Editing a minibinder against the signal transduction protein TRAP

The target was the bacterial signal transduction protein TRAP.

Target sequence: MYIVTNRIKMKKGFAEKFAPMFTKGGALQEMKGFIKVETWNIQDIEDNDELHVNMWWETLEDFEVWKNSDAFKQAHNRGDSSKDQGESPMLGSEIVVAKVETTTE

Starting binder sequence: PSEAERHAIAERQVDALIVEILDLLQEKGSQEMPYRYLGEMLSAMKESQGDLGAALRAKASARRILSEVRRELQ

Computed backbone of the complex, before any changes:
Amino acid sequence: MYIVTNRIKMKKGFAEKFAPMFTKGGALQEMKGFIKVETWNIQDIEDNDELHVNMWWETLEDFEVWKNSDAFKQAHNRGDSSKDQGESPMLGSEIVVAKVETTTE
Amino acid sequence: PSEAERHAIAERQVDALIVEILDLLQEKGSQEMPYRYLGEMLSAMKESQGDLGAALRAKASARRILSEVRRELQ
């Protein structure tokens, strides 16, 4: 079991405004190997907000299928259009991948 | 108005535009629409905290995003 975390830095006061759109529901909840998504509003940060979007997947391959789904085909097409200029438009974000080694029941 | 006042106005306008986009996505958007616009929204908000020129460019970007979201929701 793996956790894929998107750590998103943003303007102070906006984490709570962005959070609902990541847990709204839809096609993600139907994907093979999807377990859950949860957003964390990180506390005790002085100058900005930081939102963590955590996704639990059975395998990283299942996550890659979702990442390459139709939802991202338009982002992929835009990425092709801007491939000469850079990669991700997600400034102030970073992806962290962790394997869940142990958990309580 | 001073340059600082003009910057503050532009930054507030960017914030208001981003909130309007988020409200539309939450009320009417599909599950995948937020992912298509997330990076551009974050970039505009970060740029709005720069100098006045950056804030004015950020405002134009936020208006463009709002226009695109509205069109996709038609």

All structures and outcomes here were computed: a prediction, not an assay, decided each comparison.

The first variant was G29->W + L38->Y. The binder's loop residue G29 made a backbone hydrogen bond to target K24, and L38 in helix 2 lay against target F18 and F22. Carrying both edits, the binder was about unchanged from the start in predicted binding. W29 only grazed K24, while Y38 kept F22 and exchanged F18 for a hydrogen bond to target N6. Gains and losses may have cancelled, and the starting design remained the current lead.

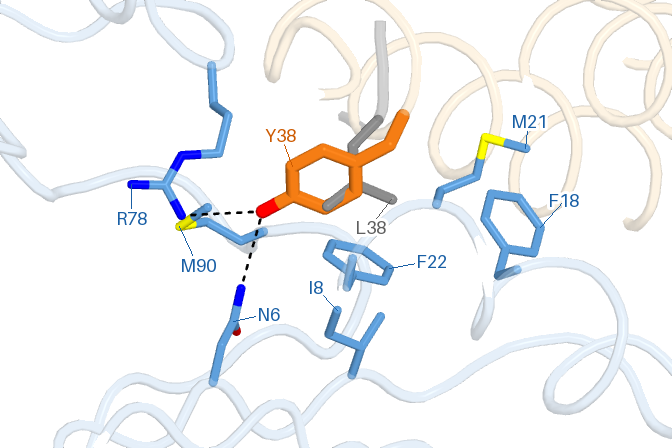
L38->Y is shown with the old side chain gray, the new one orange and target residues, including N6, F18 and F22, blue. These views use one predicted model apiece and draw its polar contacts as dashes; the text follows the consensus of the predictions, so the two can differ.

Next came L25->G + E47->M. L25 in helix 1 brushed target K24, and E47 in helix 2 had no lasting target contact. With these edits, the binder was predicted to grip better, and it became the current lead. Neither new residue made a firm contact, but binder Q31 gained a hydrogen bond to the K24 backbone, and binder P34 reached target F22. The start of helix 2 may have settled more snugly, though neither edit could be credited alone.

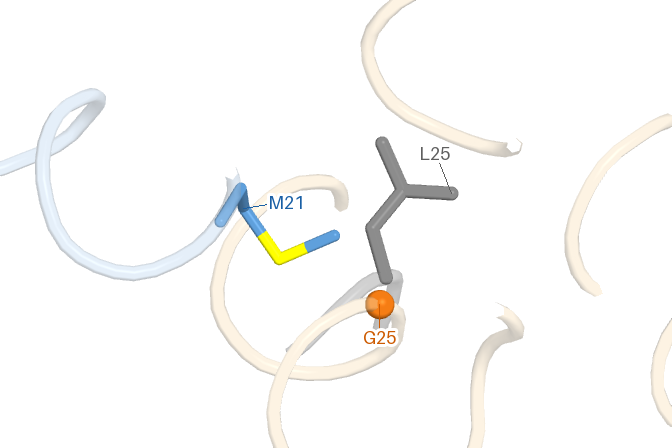
L25->G is shown beside target M21.

In L22->A + G39->A, the helix 1 leucine had rested on target K17, F18 and M21, while the helix 2 glycine skimmed target M90 and L91. This variant was a weaker predicted binder than the current lead. A22 kept F18 and M21 but lost K17, and A39 made no stable contact. Alanine probably covered less of the greasy patch, although G39->A may have contributed.

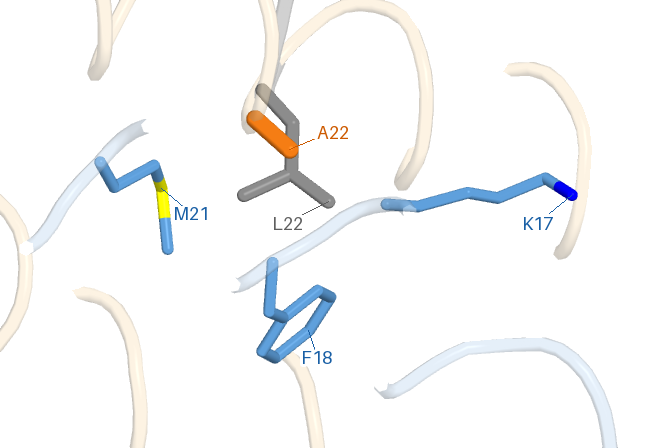
L22->A is shown with target K17, F18 and M21.

E11->Q replaced a helix 1 glutamate that lay against target K11 and formed a salt bridge with it. In its presence, predicted binding appeared diminished. Q11 hardly reached the lysine, and binder G29 and Q31 lost hydrogen bonds farther away. Since glutamine is similar in size but neutral, the missing charge was the likely cause.

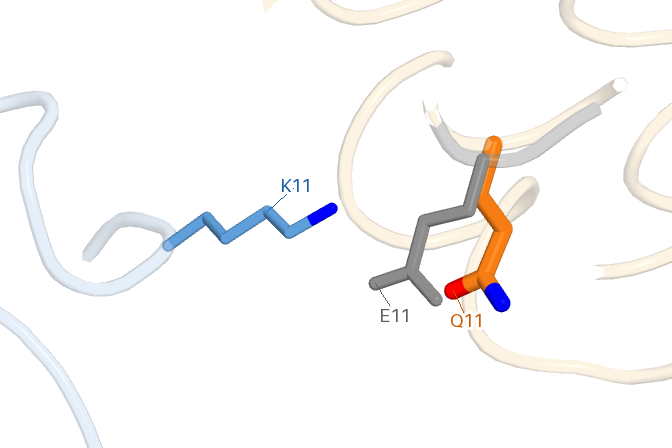
E11->Q is shown with target K11.

D51->P altered a binder loop residue with no regular partner on the target. The edit made essentially no difference to computed binding. Proline found no partner either, and the loop presumably tolerated its rigidity. The edit was not kept.

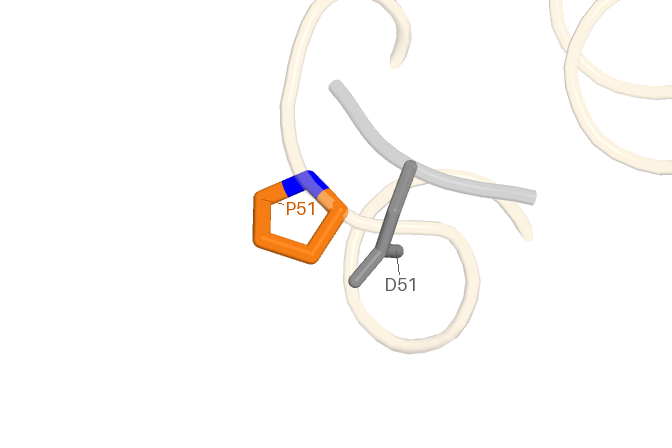
D51->P is shown with no target residue near enough to draw.

S43->P changed a helix 2 serine that lightly touched target L91. Carrying it, the binder was greatly impaired in predicted binding relative to the current lead. P43 had no lasting contact, and binder Q31 lost hydrogen bonds to the backbone of target K24 and L28. Proline lacks the amide hydrogen that a helix needs, so it probably distorted the helix carrying much of the interface.

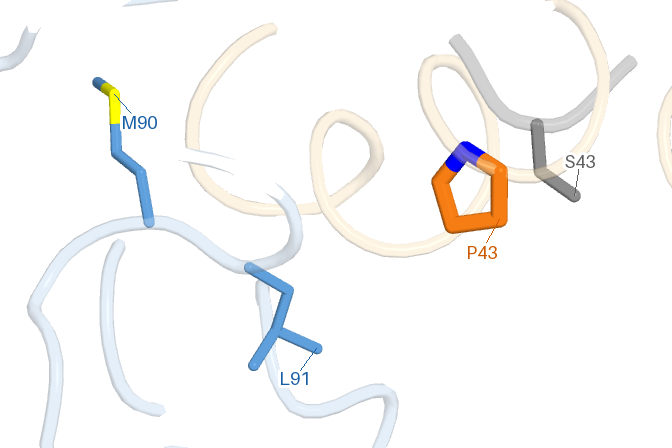
S43->P is shown with target M90 and L91.

L22->P replaced the helix 1 leucine lying on target K17, F18 and M21. With this edit, the binder was expected to grip far worse, and it could no longer be placed reliably on the target. Proline likely both disrupted the helix and removed useful packing.

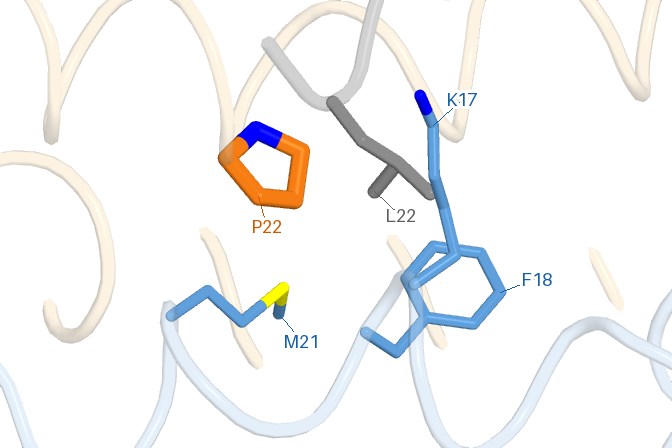
L22->P is shown with target K17, F18 and M21.

I18->K + Y37->H involved both helices. I18 in helix 1 sat against target F14 and F18, and Y37 in helix 2 just reached target R78. The variant was modelled as a much weaker binder than the current lead. Its position on the target was too uncertain to read contacts from. Burying a charge against two phenylalanines was a plausible cause, but the edits were not separated.

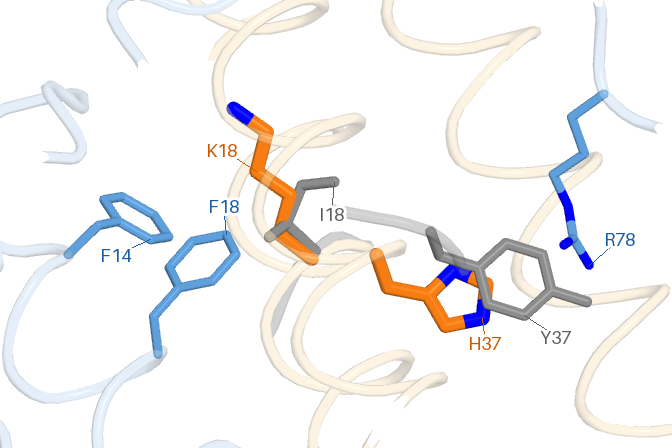
I18->K + Y37->H is laid onto the earlier design's pose, with target F14, F18 and R78.

L22->K returned to the binder leucine contacting target K17, F18 and M21. In its presence, predicted binding appeared sharply diminished, and no dependable arrangement of the complex emerged. Lysine would bring a charge onto a mostly nonpolar patch, next to the like charge of K17, and either could have been costly.

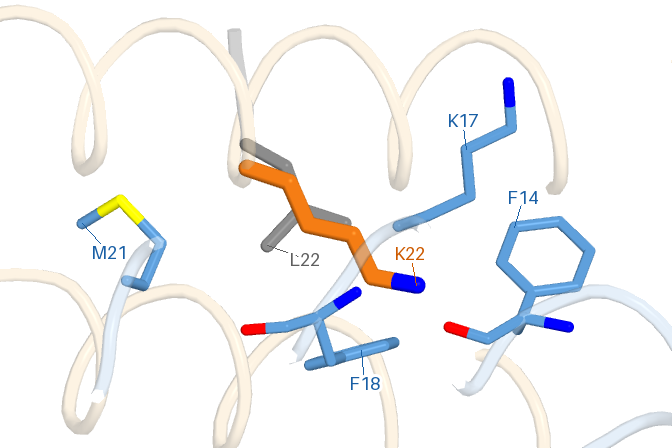
L22->K is laid onto the earlier design's pose, with target F14, K17, F18 and M21.

L22->I + S48->E changed the same leucine and a helix 2 serine that grazed target K11. The pair made predicted binding weaker. I22 retained target K17, F18 and M21, and E48 formed a salt bridge with K11. However, binder E11 lost its own bridge to K11, and binder I18 lost target F18. The glutamates may have competed for one lysine, or the differently branched isoleucine may have shifted helix 1.

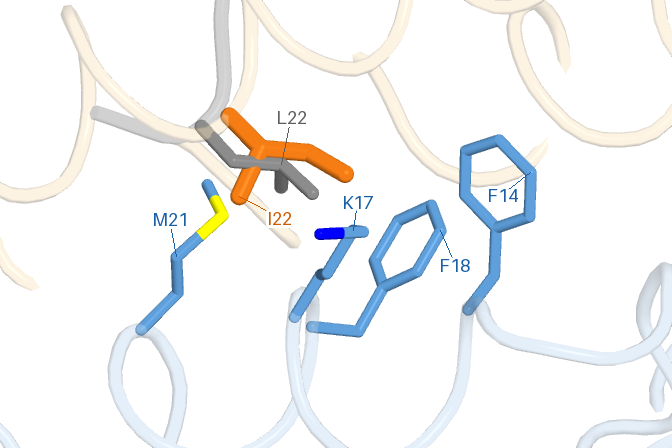
L22->I is shown with target F14, K17, F18 and M21.

L22->E put an acid where the binder leucine met target K17, F18 and M21. Carrying it, the binder was severely impaired in computed binding, with no trustworthy placement on the target. The nearby K17 evidently did not compensate. Since both charges fared badly here, the position seemed to need a nonpolar side chain.

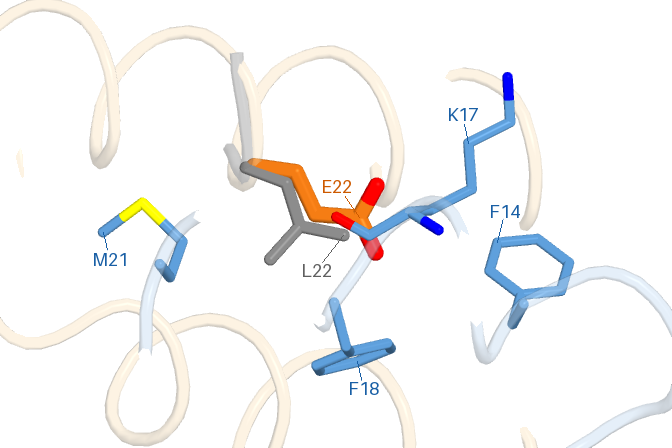
L22->E is laid onto the earlier design's pose, with target F14, K17, F18 and M21.

Y35->I replaced a helix 2 tyrosine that leaned on target F22 and W66. With it, the binder was predicted to grip about the same, and the current lead stayed. I35 merely brushed target A75, and binder Q26 and G29 lost their backbone hydrogen bonds to target K24. The contacts did not explain why these losses cost so little.

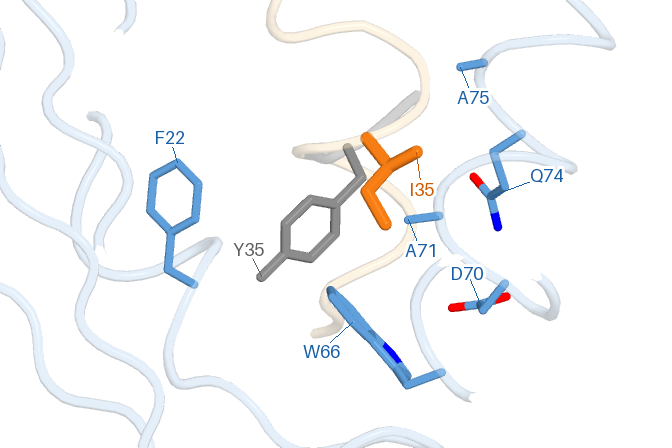
Y35->I is shown with target residues including F22, W66 and A75.

I18->W enlarged the helix 1 residue nestled against target F14 and F18. This variant was a far weaker predicted binder than the current lead. W18 held no consistent contact, and neighbouring binder V19 lost target K17. Tryptophan was probably too bulky for the site, suggesting that shape mattered as well as hydrophobicity.

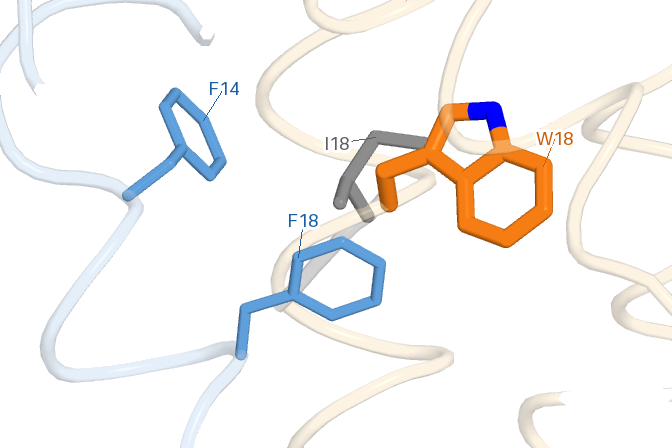
I18->W is shown with target F14 and F18.

P34->F replaced a proline early in helix 2 that touched target M21 and F22. In its presence, modelled binding appeared enhanced, and the variant became the current lead. F34 kept both partners and added target F18. Binder Q31 gained hydrogen bonds to the backbone of M21 and F22, while binder E32 took over its bond to the backbone of target A27. The ring likely filled the hydrophobic patch more fully, and removing proline may also have steadied the helix.

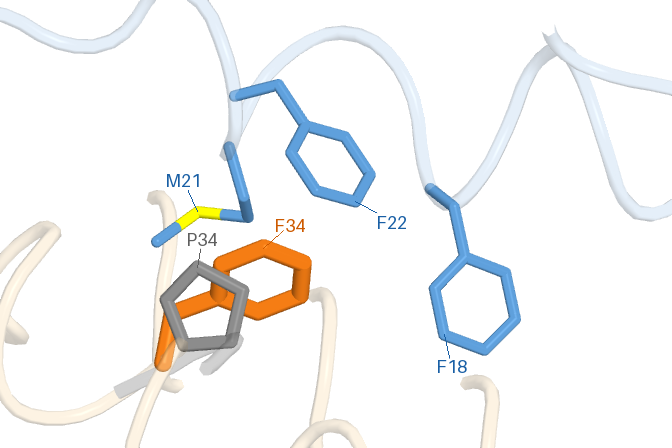
P34->F is shown with target F18, M21 and F22.

L22->Y + Y35->H followed. In the current lead, binder L22 touched target K17 and F18, and binder Y35 touched target F22 and W66. The edits made predicted binding much weaker. Y22 added target M21 and a hydrogen bond to the K17 backbone, but H35 lost W66 and binder L42 lost F18. The larger tyrosine may have displaced the packing, or histidine may have suited its site poorly; neither was tested alone.

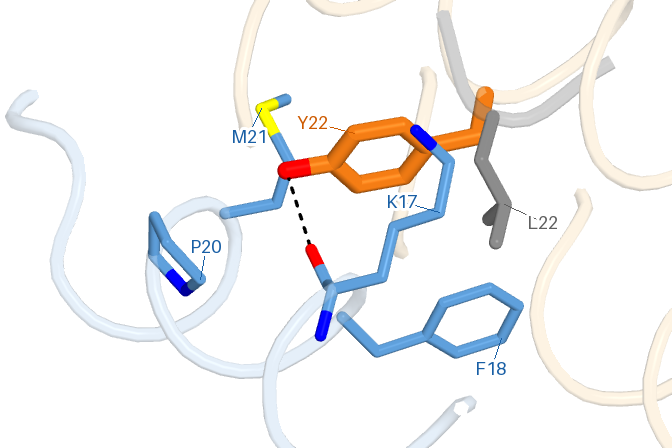
L22->Y is shown with target K17, F18, P20 and M21.

F34->M + L42->F changed two helix 2 residues. F34 contacted target F18, M21 and F22, and L42 sat among target I8, M10, F18 and M90. Carrying both edits, the binder was roughly unchanged in predicted binding, so neither was kept. M34 retained only M21, and F42 lost M90. New contacts from binder Q26, G29 and E32 to target K24 and A27 may have compensated.

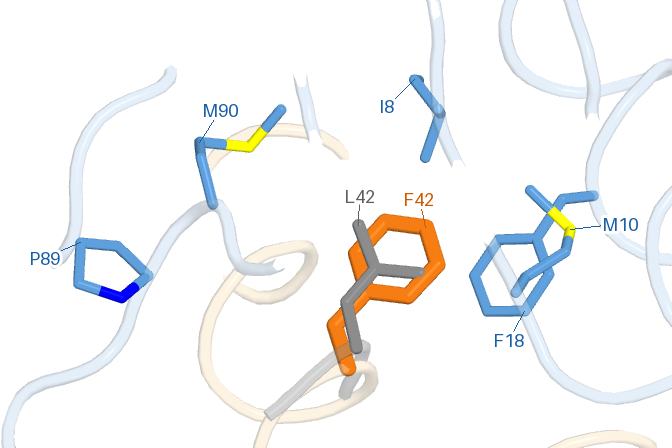
L42->F is shown with target I8, M10, F18, P89 and M90.

D51->P was then tried on the current lead, where this loop aspartate still had no stable target contact. With it, the binder was again expected to grip about the same, and the edit was dropped. P51 did not engage the target, which probably explained the indifference.

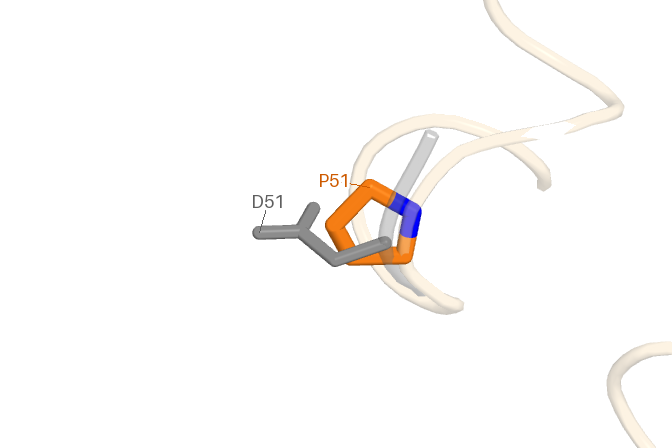
D51->P is shown without target residues, none being close enough to draw.

The best design overall carried L25->G + P34->F + E47->M. It was predicted to bind far better than the start, with a confidently modelled interface.

Final binder sequence: PSEAERHAIAERQVDALIVEILDLGQEKGSQEMFYRYLGEMLSAMKMSQGDLGAALRAKASARRILSEVRRELQ

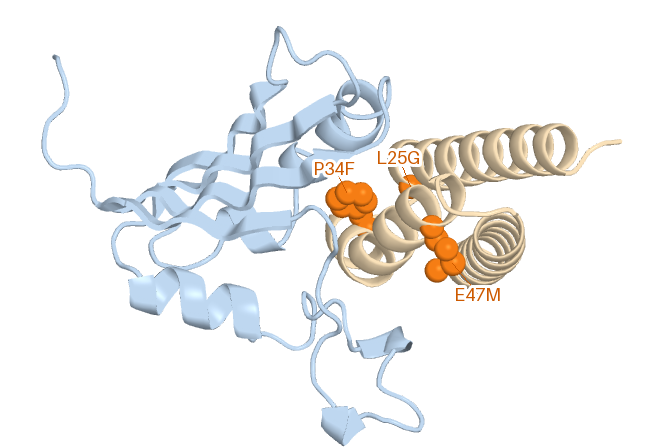
The final complex is shown with the target pale blue, the binder pale orange and the side chains that differ from the start as orange spheres.

The predictions favored a binder that covered the hydrophobic surface around target F14, F18, M21 and F22 with well-fitted nonpolar side chains. On binder helix 1, that meant isoleucine at 18 and leucine at 22. On helix 2, phenylalanine at 34 did better than proline, alongside L38, M41, L42 and M45, although some variants at 34, 35, 38 and 42 were tolerated. At the edges, the predictions favored an acid at binder position 11 facing target K11, and both improvements came with new hydrogen bonds from binder Q31 to the target backbone between M21 and K24.

They disfavored charge at binder position 22, tryptophan at 18, and proline at the helical positions 22 and 43. Less certainly, because the evidence came from paired edits, they also argued against lysine at 18, a smaller, larger or differently branched residue at 22, and a second acid at 48 competing for target K11.